# Fitting a nanobody to the strands of a DUF503 protein

A surface built from β-strands offers a binder little to wrap around. At this site on a DUF503 domain-containing protein from Chloroflexota, leucines, valines and alanines lie beside charged and polar side chains. The chemical problem is to cover the nonpolar area without stranding a polar group away from water. Both the structures and the binding outcomes here are computed, not measured.

Target: MVLGLLRIRLRFVAHSRKEKRALVKSVVERLRHRYNAAVSEAGDLDALDLTTIAIACLSSESAHADAQLQEIAGAVEGWRLDAEVIDIETELISV

Starting nanobody: DVQLQASGGGSVQAGGSLRLSCVASQNVSNFFLLGWYRQVPGSQRERVALIVDGYLFYAGSVEGRFTISRDNAKNSIYLQMNNLKPEDSAVYYCRAVGDGSYWGQGTQVTVSS

This is the structural model for those sequences.
């Protein structure tokens, strides 16, 4: 069993913390629904223009875990968000 | 900048117990992943126990004997290690993952038969 961990940092323009929360909520909820994954905002909580989102998925094999992480990262980049992906990090953890 | 301070290691006879502590410089509820890893000289660091978004994972070799927990009020995570075996001897490292991946300095556990 492999735990796939993905961290994505987004930069965006938000004119209020309410606007930031709406963007972050939209991304998190879409990821949870589409990939049945554990997802939350994991960093940059006090920044108006940044967020770090962490995603965790379970898989039986490392190749499948890695492929799923790449698919998720590609999906976030392809969503026409008012946000720029500025960092992507992945890790596979045997569990 | 996140700092983790591990403590609670020591020497114990087989069958004994130890409790490791790790104090974070930030609220531990801010981290997506919290965990304990261990390493013997000449080997890769291995995962012992994790809390990932509230879900718990244990290495098979420690399941039923070790318990990971956290105390948000004390900004700490713990590893309760019961029924210790010589094979559990290692340097134990705490880990926190949020906007980055952070490691404690390690604490030595030595279990003698």
């Amino acid at each position: 069993m492999v735990l796939g961990l993905l961290r994505i940092r987004l930069r965006f323009v938000a004119h209020s913390r309410k606007e930031k929360r709406a963007l972050v909520k939209s991304v998190v909820e879409r990821l949870r629904h589409r990939y049945n994954a554990a997802v939350s905002e994991a960093g940059d909580l006090d920044a108006l223009d940044l967020t770090t989102i962490a995603i965790a998925c379970l898989s039986s094999e490392s190749a499948h875990a890695d492929a799923q992480l790449q698919e998720i990262a590609g999906a976030v980049e392809g969503w026409r968000l008012d946000a720029e992906v500025i960092d992507i990090e992945t890790e596979l953890i045997s569990v | 900048d996140v700092q983790l301070q591990a403590s609670g290691g020591g020497s114990v006879q087989a069958g004994g117990s130890l409790r490791l502590s790790c104090v974070a410089s930030q609220n531990v509820s801010n981290f997506f992943l919290l965990g304990w890893y261990r390493q013997v000289p000449g080997s890769q660091r291995e995962r012992v126990a994790l809390i990932v978004d509230g879900y718990l994972f244990y290495a098979g070799s420690v399941e039923g004997r070790f318990t990971i927990s956290r105390d948000n009020a004390k900004n700490s995570i713990y590893l309760q290690m019961n029924n210790l075996k010589p094979e559990d001897s290692a340097v134990y490292y705490c880990r926190a993952v949020g906007d980055g991946s952070y490691w404690g300095q390690g604490t030595q556990v030595t279990v003698s038969s």

Numbering runs sequentially along each chain and follows no antibody scheme. The starting nanobody, our first lead, sets Phe32 of CDR1 on a nonpolar patch and CDR2 near the target's Leu58, Ile93 and Val95. Its CDR3 reaches toward the target's Arg7. Every replacement is made in the nanobody and judged against the current lead.

## Round 1

Glutamate goes in place of Gly100, a CDR3 residue that only grazes the target's Arg7. Predicted affinity decreases, and the starting design stays.

No reliable pose emerges. An acid near arginine looks attractive, but this version of the loop may be unable to position it usefully.

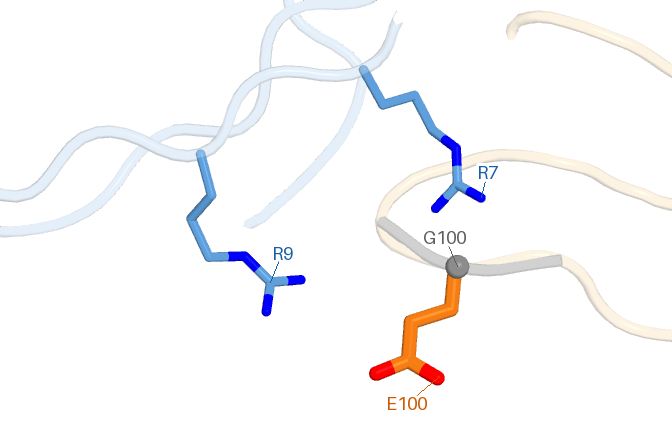
Glutamate in place of Gly100 near Arg7 and Arg9, with the old side chain gray, the new one orange and target residues blue. Each close-up shows one of several predicted models, with close polar atoms joined by dashes; the description keeps to bonds found in a majority of the models.

## Round 2

This round puts leucine in place of Phe32, which covers the target's Leu5, Ala38, Val39, Ala54, Ile55 and Ala56. Predicted affinity increases, making this the current lead.

Leu32 keeps Ala38 and the Ala54 to Ala56 stretch, while the neighboring Leu33 takes over Leu5. The nanobody's Asp99 gains contact with the target's Thr52 and no longer sits close to its like-charged Asp44. The smaller side chain probably lets the loops settle more comfortably.

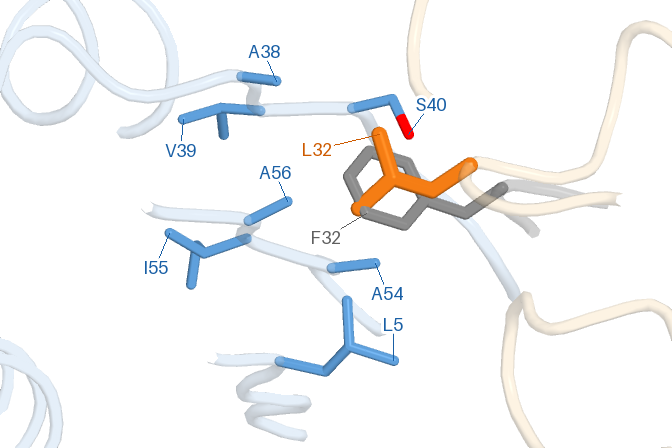
Leucine in place of Phe32, with target residues including Leu5, Ala38, Ala54 and Ala56.

## Round 3

In CDR3, Val97 rests on the target's Leu5 and Arg7. With phenylalanine in place of Val97, predicted affinity increases sharply, and the replacement is carried forward.

Phe97 packs steadily against Leu5 alone. A broad ring may cover this nonpolar spot better than valine, though the contacts themselves do not account for so large a gain.

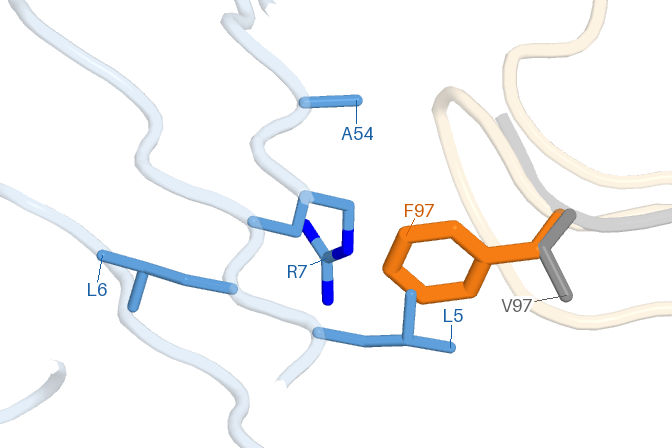
Phenylalanine in place of Val97, beside the target's Leu5, Leu6, Arg7 and Ala54.

## Round 4

Tyrosine goes in place of Phe57, which lies on the target's Leu58 and Val95 from CDR2, and threonine in place of Phe97, which covers Leu5. Predicted affinity decreases steeply, so neither is kept.

The variant has no dependable pose. Both replacements bring a hydroxyl to a nonpolar contact, and threonine also gives up the ring, so either could be responsible.

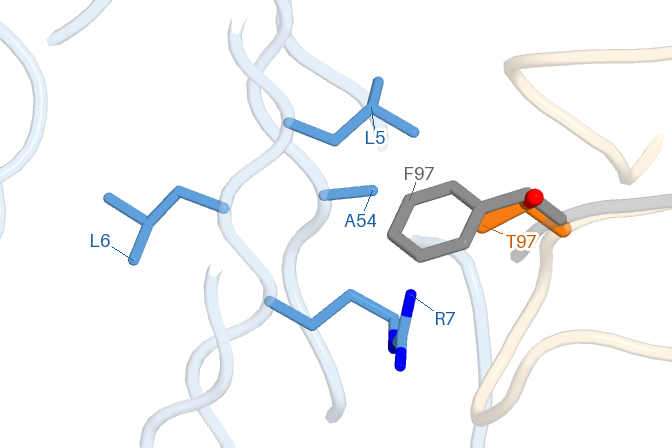
Threonine in place of Phe97, near the target's Leu5, Arg7 and Ala54.

## Round 5

Gly98 in CDR3 lightly brushes the target's Arg7, Ala42 and Ala54. Glutamine in place of Gly98 decreases predicted affinity, and the lead stands.

Gln98 hydrogen bonds to the target's Ser40 and packs on Ala42, which Asp99 now touches too. These additions do not pay off, perhaps because the loop needs glycine's small size or backbone freedom.

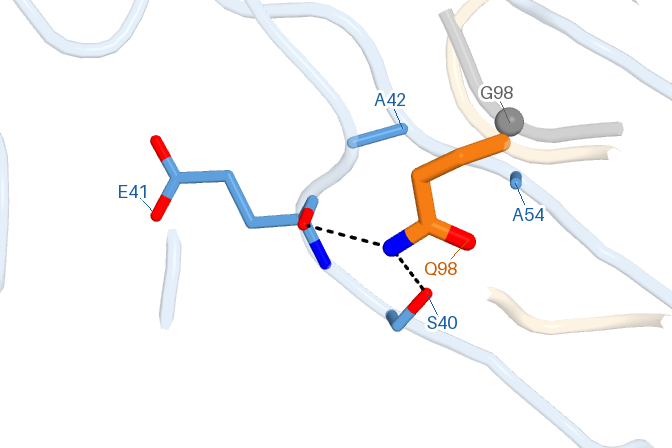
Glutamine in place of Gly98, with the target's Ser40, Glu41, Ala42 and Ala54.

## Round 6

Next is isoleucine in place of Leu33, the CDR1 residue against the target's Leu5. The result is a large decrease in predicted affinity, and Leu33 stays.

Ile33 still meets Leu5, but the nanobody's Phe57 loses the target's Val95. Since the isomers differ in shape, a small shift in how the nanobody sits is a plausible cause.

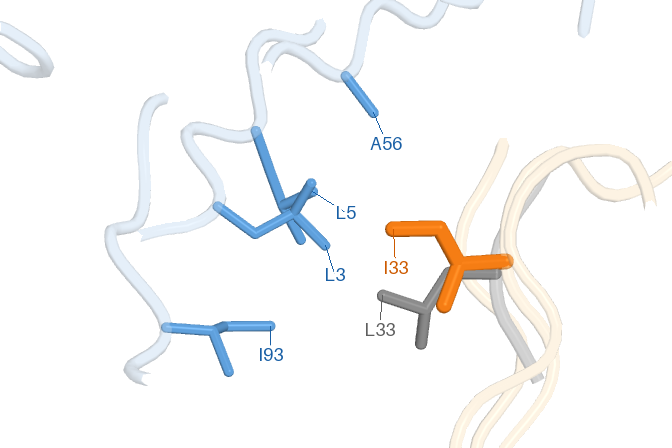
Isoleucine in place of Leu33, among the target's Leu3, Leu5, Ala56 and Ile93.

## Round 7

This variant has leucine in place of Asn30, phenylalanine in place of Leu32, leucine in place of Phe97 and isoleucine in place of Gly98. Asn30 and Gly98 skim the target's Ala42, Leu32 occupies the Ala38 patch, and Phe97 covers Leu5. Predicted affinity decreases greatly, and all are dropped.

The binding mode is uncertain. The set undoes both earlier gains and adds bulk at position 98, but the costs cannot be separated.

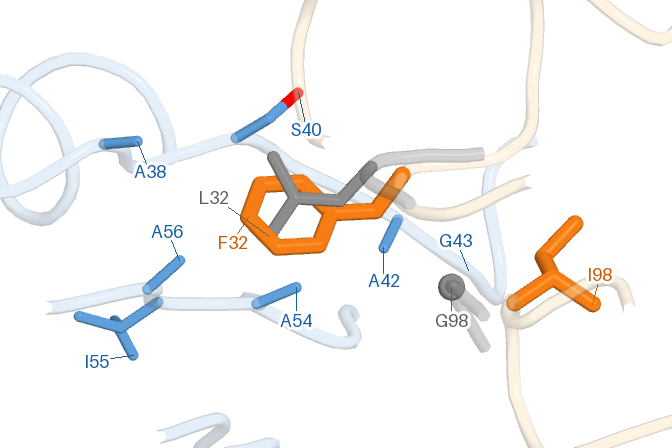
Phenylalanine in place of Leu32 and isoleucine in place of Gly98, near the target's Ala38, Ser40, Ala42 and Ala54.

## Round 8

Proline goes in place of Leu32, on the target's Ala38 and Ala54 to Ala56, with tyrosine in place of the lightly engaged Gly98. A large decrease in predicted affinity leaves the lead unchanged.

Pro32 reaches only the target's Ser40 and Ala54. Tyr98 packs on Glu41 and Ala42 and hydrogen bonds to the Glu41 backbone, while the nanobody's Leu50 leaves Ile93. The new polar contact apparently cannot offset the lost nonpolar cover.

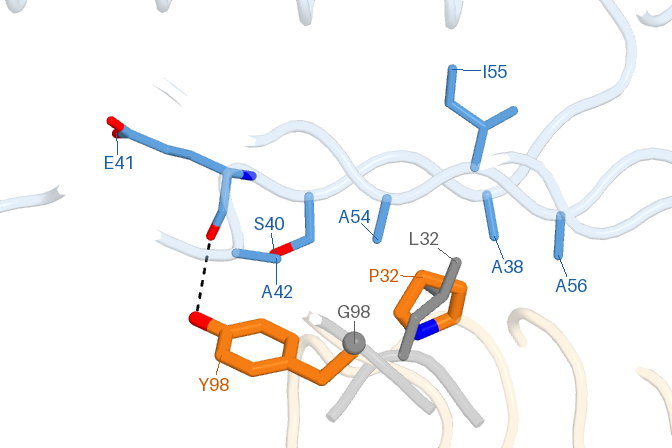
Proline in place of Leu32 and tyrosine in place of Gly98, with target residues including Ser40, Glu41, Ala42 and Ala54.

## Round 9

Here proline goes in place of Phe57, which touches the target's Leu58 and Val95, and aspartate in place of Gly100, at the fringe of Arg7. Predicted affinity increases, and the pair enters the current lead.

Pro57 holds Val95, and the nanobody's Tyr55 moves onto both Leu58 and Val95. Asp100 forms a salt bridge with Arg7, despite lying near the target's Glu89, and the Asp99 backbone also bonds to Arg7. Either the repacking or the charge pairing could supply the gain.

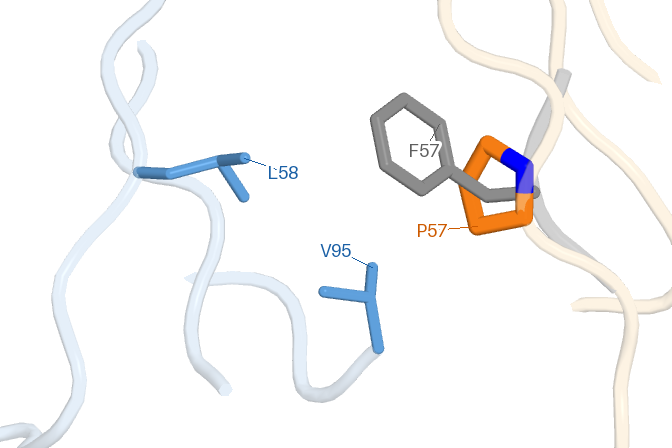
Proline in place of Phe57, beside the target's Leu58 and Val95.

## Round 10

The replacements are valine in place of Leu33, phenylalanine in place of Leu56, tryptophan in place of Phe97 and glutamate in place of Asp100. Leu33 and Phe97 share the target's Leu5, Leu56 has no lasting contact, and Asp100 pairs with Arg7. Together they increase predicted affinity and become the current lead.

Trp97 spreads across the target's Leu5, Leu6, Arg7 and Ala54. Val33 retains Leu5, Phe56 stays unengaged, and Tyr55 releases Val95. Glu100 keeps the salt bridge without the close approach to Glu89, and the Gly98 backbone now bonds to Arg7. Wider coverage and better charge placement may both help, though neither is isolated. Glutamate failed here in round 1, so its value seems to depend on its surroundings.

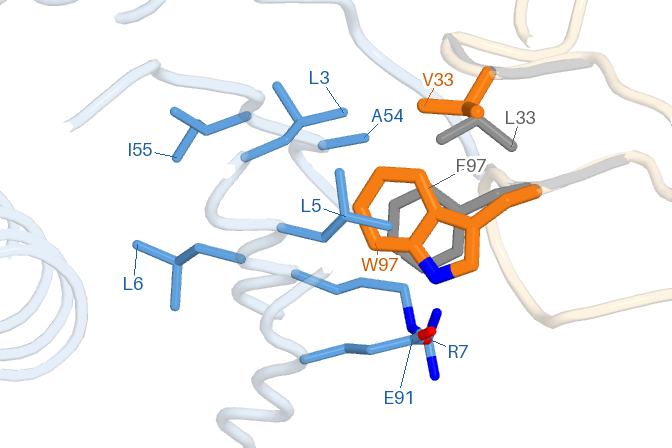
Tryptophan in place of Phe97 and valine in place of Leu33, with target residues including Leu5, Leu6, Arg7 and Ala54.

## Round 11

Tryptophan goes in place of Asn30, serine in place of Tyr55, isoleucine in place of Trp97 and glutamate in place of Ser101. Asn30 has no steady partner, Tyr55 covers the target's Leu58, Trp97 spans Leu5 to Arg7 and Ala54, and Ser101 grazes Arg7. Predicted affinity decreases markedly, and the set is discarded.

No convincing pose is found. Removing both aromatic contacts is a likely cause, although the other replacements may contribute.

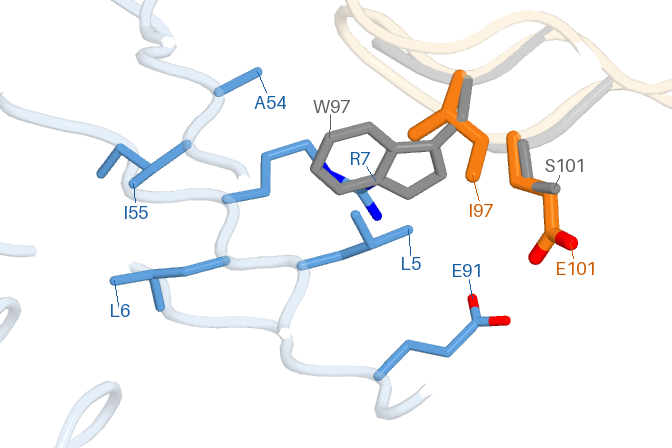
Isoleucine in place of Trp97 and glutamate in place of Ser101, overlaid on the earlier pose near the target's Leu5, Arg7 and Glu91.

## Round 12

This round combines proline in place of Leu32, on the target's Ala38 patch, with alanine in place of Glu100, the partner of Arg7. The decrease in predicted affinity is large, so the lead holds.

Pro32 keeps only Ala38 and Ala54, and Ala100 cannot form a salt bridge. The nanobody's Val33 slides from Leu5 to Leu3, while Arg47 loses its bond to the target's Ser94 backbone and Leu50 loses Ile93. The disturbance appears to spread well beyond the replaced residues.

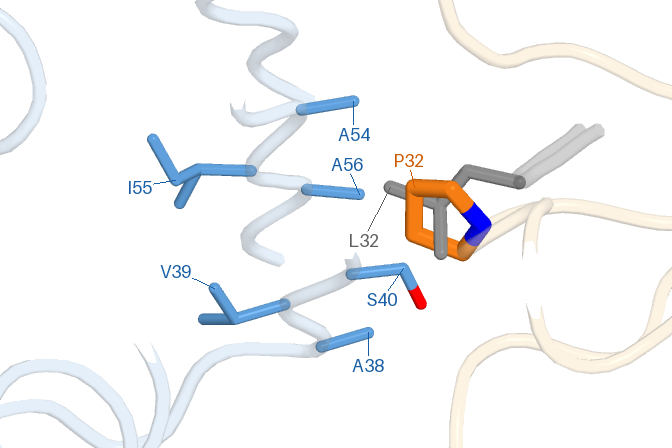
Proline in place of Leu32, with target residues including Ala38, Ala54, Ile55 and Ala56.

## Round 13

The backbone of the nanobody's Gly98 hydrogen bonds to the target's Arg7. With lysine in place of Gly98, predicted affinity decreases sharply, and glycine is retained.

The nanobody adopts a different pose, in which Lys98 has no steady partner. As with glutamine, having a side chain at all may be the difficulty, and a positive charge near Arg7 could add to it.

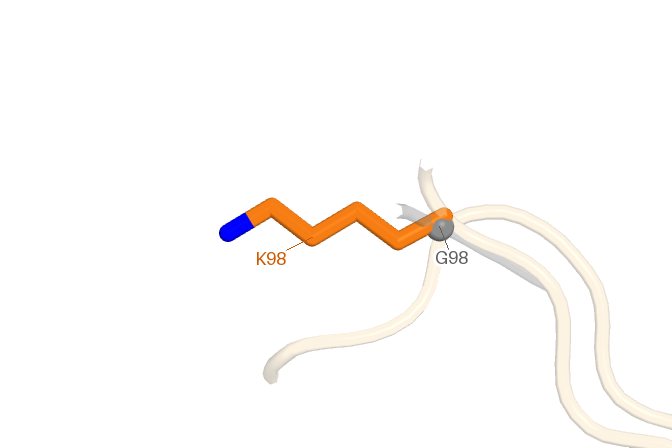
Lysine in place of Gly98, with the old binder laid onto the new pose and no target residue close enough to draw.

## Round 14

Glutamine goes in place of Val33, which contacts the target's Leu5, and aspartate in place of Tyr55, which contacts Leu58. Predicted affinity decreases by a wide margin, and neither is adopted.

The pose cannot be placed with confidence. Each replacement faces a leucine with a polar group, which probably costs hydration without supplying a bonding partner.

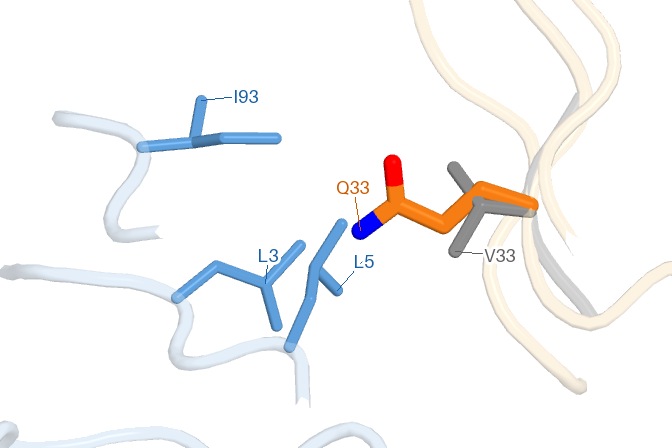
Glutamine in place of Val33, overlaid on the earlier pose beside the target's Leu3, Leu5 and Ile93.

## Round 15

Val52 in CDR2 skims the target's Leu3, Ala38 and Ala56, and Asp99 bonds to Arg7 through its backbone. Proline in place of Val52, with serine in place of Asp99, greatly decreases predicted affinity. The lead is unchanged.

No trustworthy pose results, and the old contacts explain little. Either replacement might alter the shape of its loop.

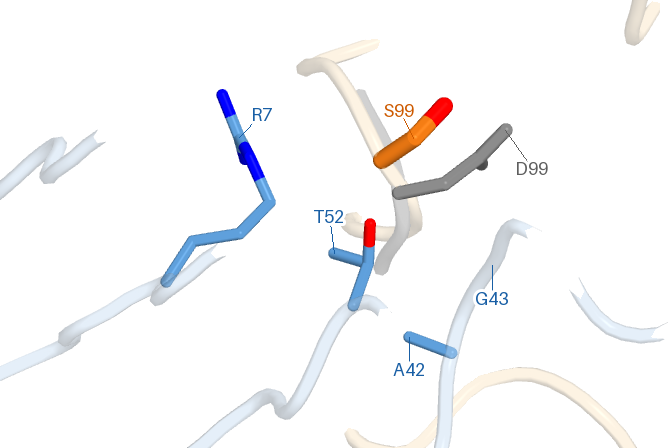
Serine in place of Asp99, overlaid on the earlier pose near the target's Arg7, Ala42, Gly43 and Thr52.

## Round 16

CDR2 receives phenylalanine in place of Tyr55, leucine in place of Phe56 and phenylalanine in place of Pro57, while CDR3 receives valine in place of Trp97. Tyr55 touches the target's Leu58, Phe56 nothing steadily, Pro57 Val95, and Trp97 the area around Leu5. Predicted affinity decreases steeply, so none is carried forward.

Phe57 regains Leu58, while Phe55 and Leu56 make no lasting contact. Val97 reaches only Arg7, which loses both the Gly98 hydrogen bond and the Glu100 salt bridge. This suggests, without proving, that the large ring helps position the rest of CDR3.

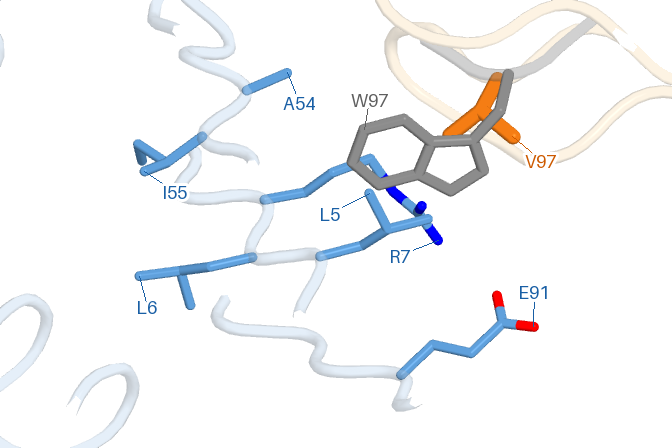
Valine in place of Trp97, with target residues including Leu5, Leu6, Arg7 and Ala54.

## Round 17

Leucine goes in place of Gly98, whose backbone bonds to the target's Arg7. Predicted affinity shows a large decrease, and Gly98 stays.

Leu98 packs on the target's Ala42, but Leu32 loses Ala56, Val33 loses Leu5 and Leu50 loses Ile93. Neutral polar, charged and nonpolar side chains have each failed here alone, which points to limited room or a need for glycine's flexibility.

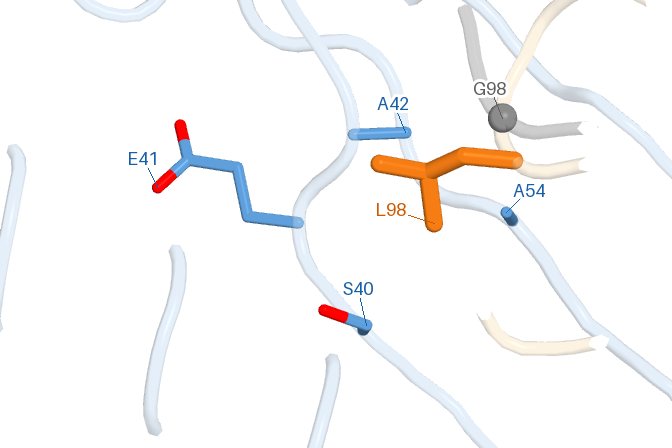
Leucine in place of Gly98, near the target's Ser40, Glu41, Ala42 and Ala54.

## What this target wants

The best design comes from round 10, with a confidently modelled interface and far higher predicted affinity than the start. It differs from the start by Leu32, Val33, Phe56, Pro57, Trp97 and Glu100.

Final nanobody: DVQLQASGGGSVQAGGSLRLSCVASQNVSNFLVLGWYRQVPGSQRERVALIVDGYFPYAGSVEGRFTISRDNAKNSIYLQMNNLKPEDSAVYYCRAWGDESYWGQGTQVTVSS

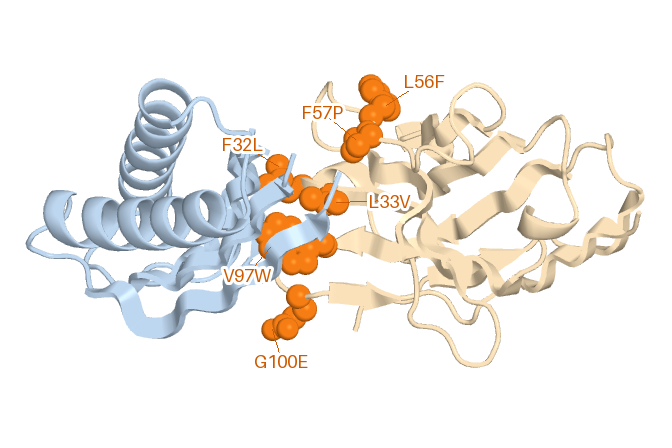
The final complex, with the target pale blue, the nanobody pale orange and side chains that differ from the start as orange spheres.

The predictions favor a nonpolar center with carefully matched shapes. Nanobody position 97 does best with a large aromatic over the target's Leu5, and position 32 with leucine on the patch around Ala38 and Ala54. Position 33 also meets Leu5 and accepts leucine or, alongside other changes, valine, but isoleucine fares badly.

Around this center, the favored design puts Leu50 on the target's Ile93, Tyr55 on Leu58 and Pro57 on Val95. The nanobody's Arg47 bonds to the Ser94 backbone and its Arg95 pairs with Glu91, though neither arginine is varied here. The target's Arg7 is held by the backbones of Gly98 and Asp99 and by an acid at position 100, which appears in improved designs only in combination with other replacements.

The predictions argue against any of the tested side chains at position 98. From combined replacements, they also caution against proline at 32, small or aliphatic residues at 97, and polar groups facing the target's leucines. A new local contact seems worth little here if it unseats the packing elsewhere.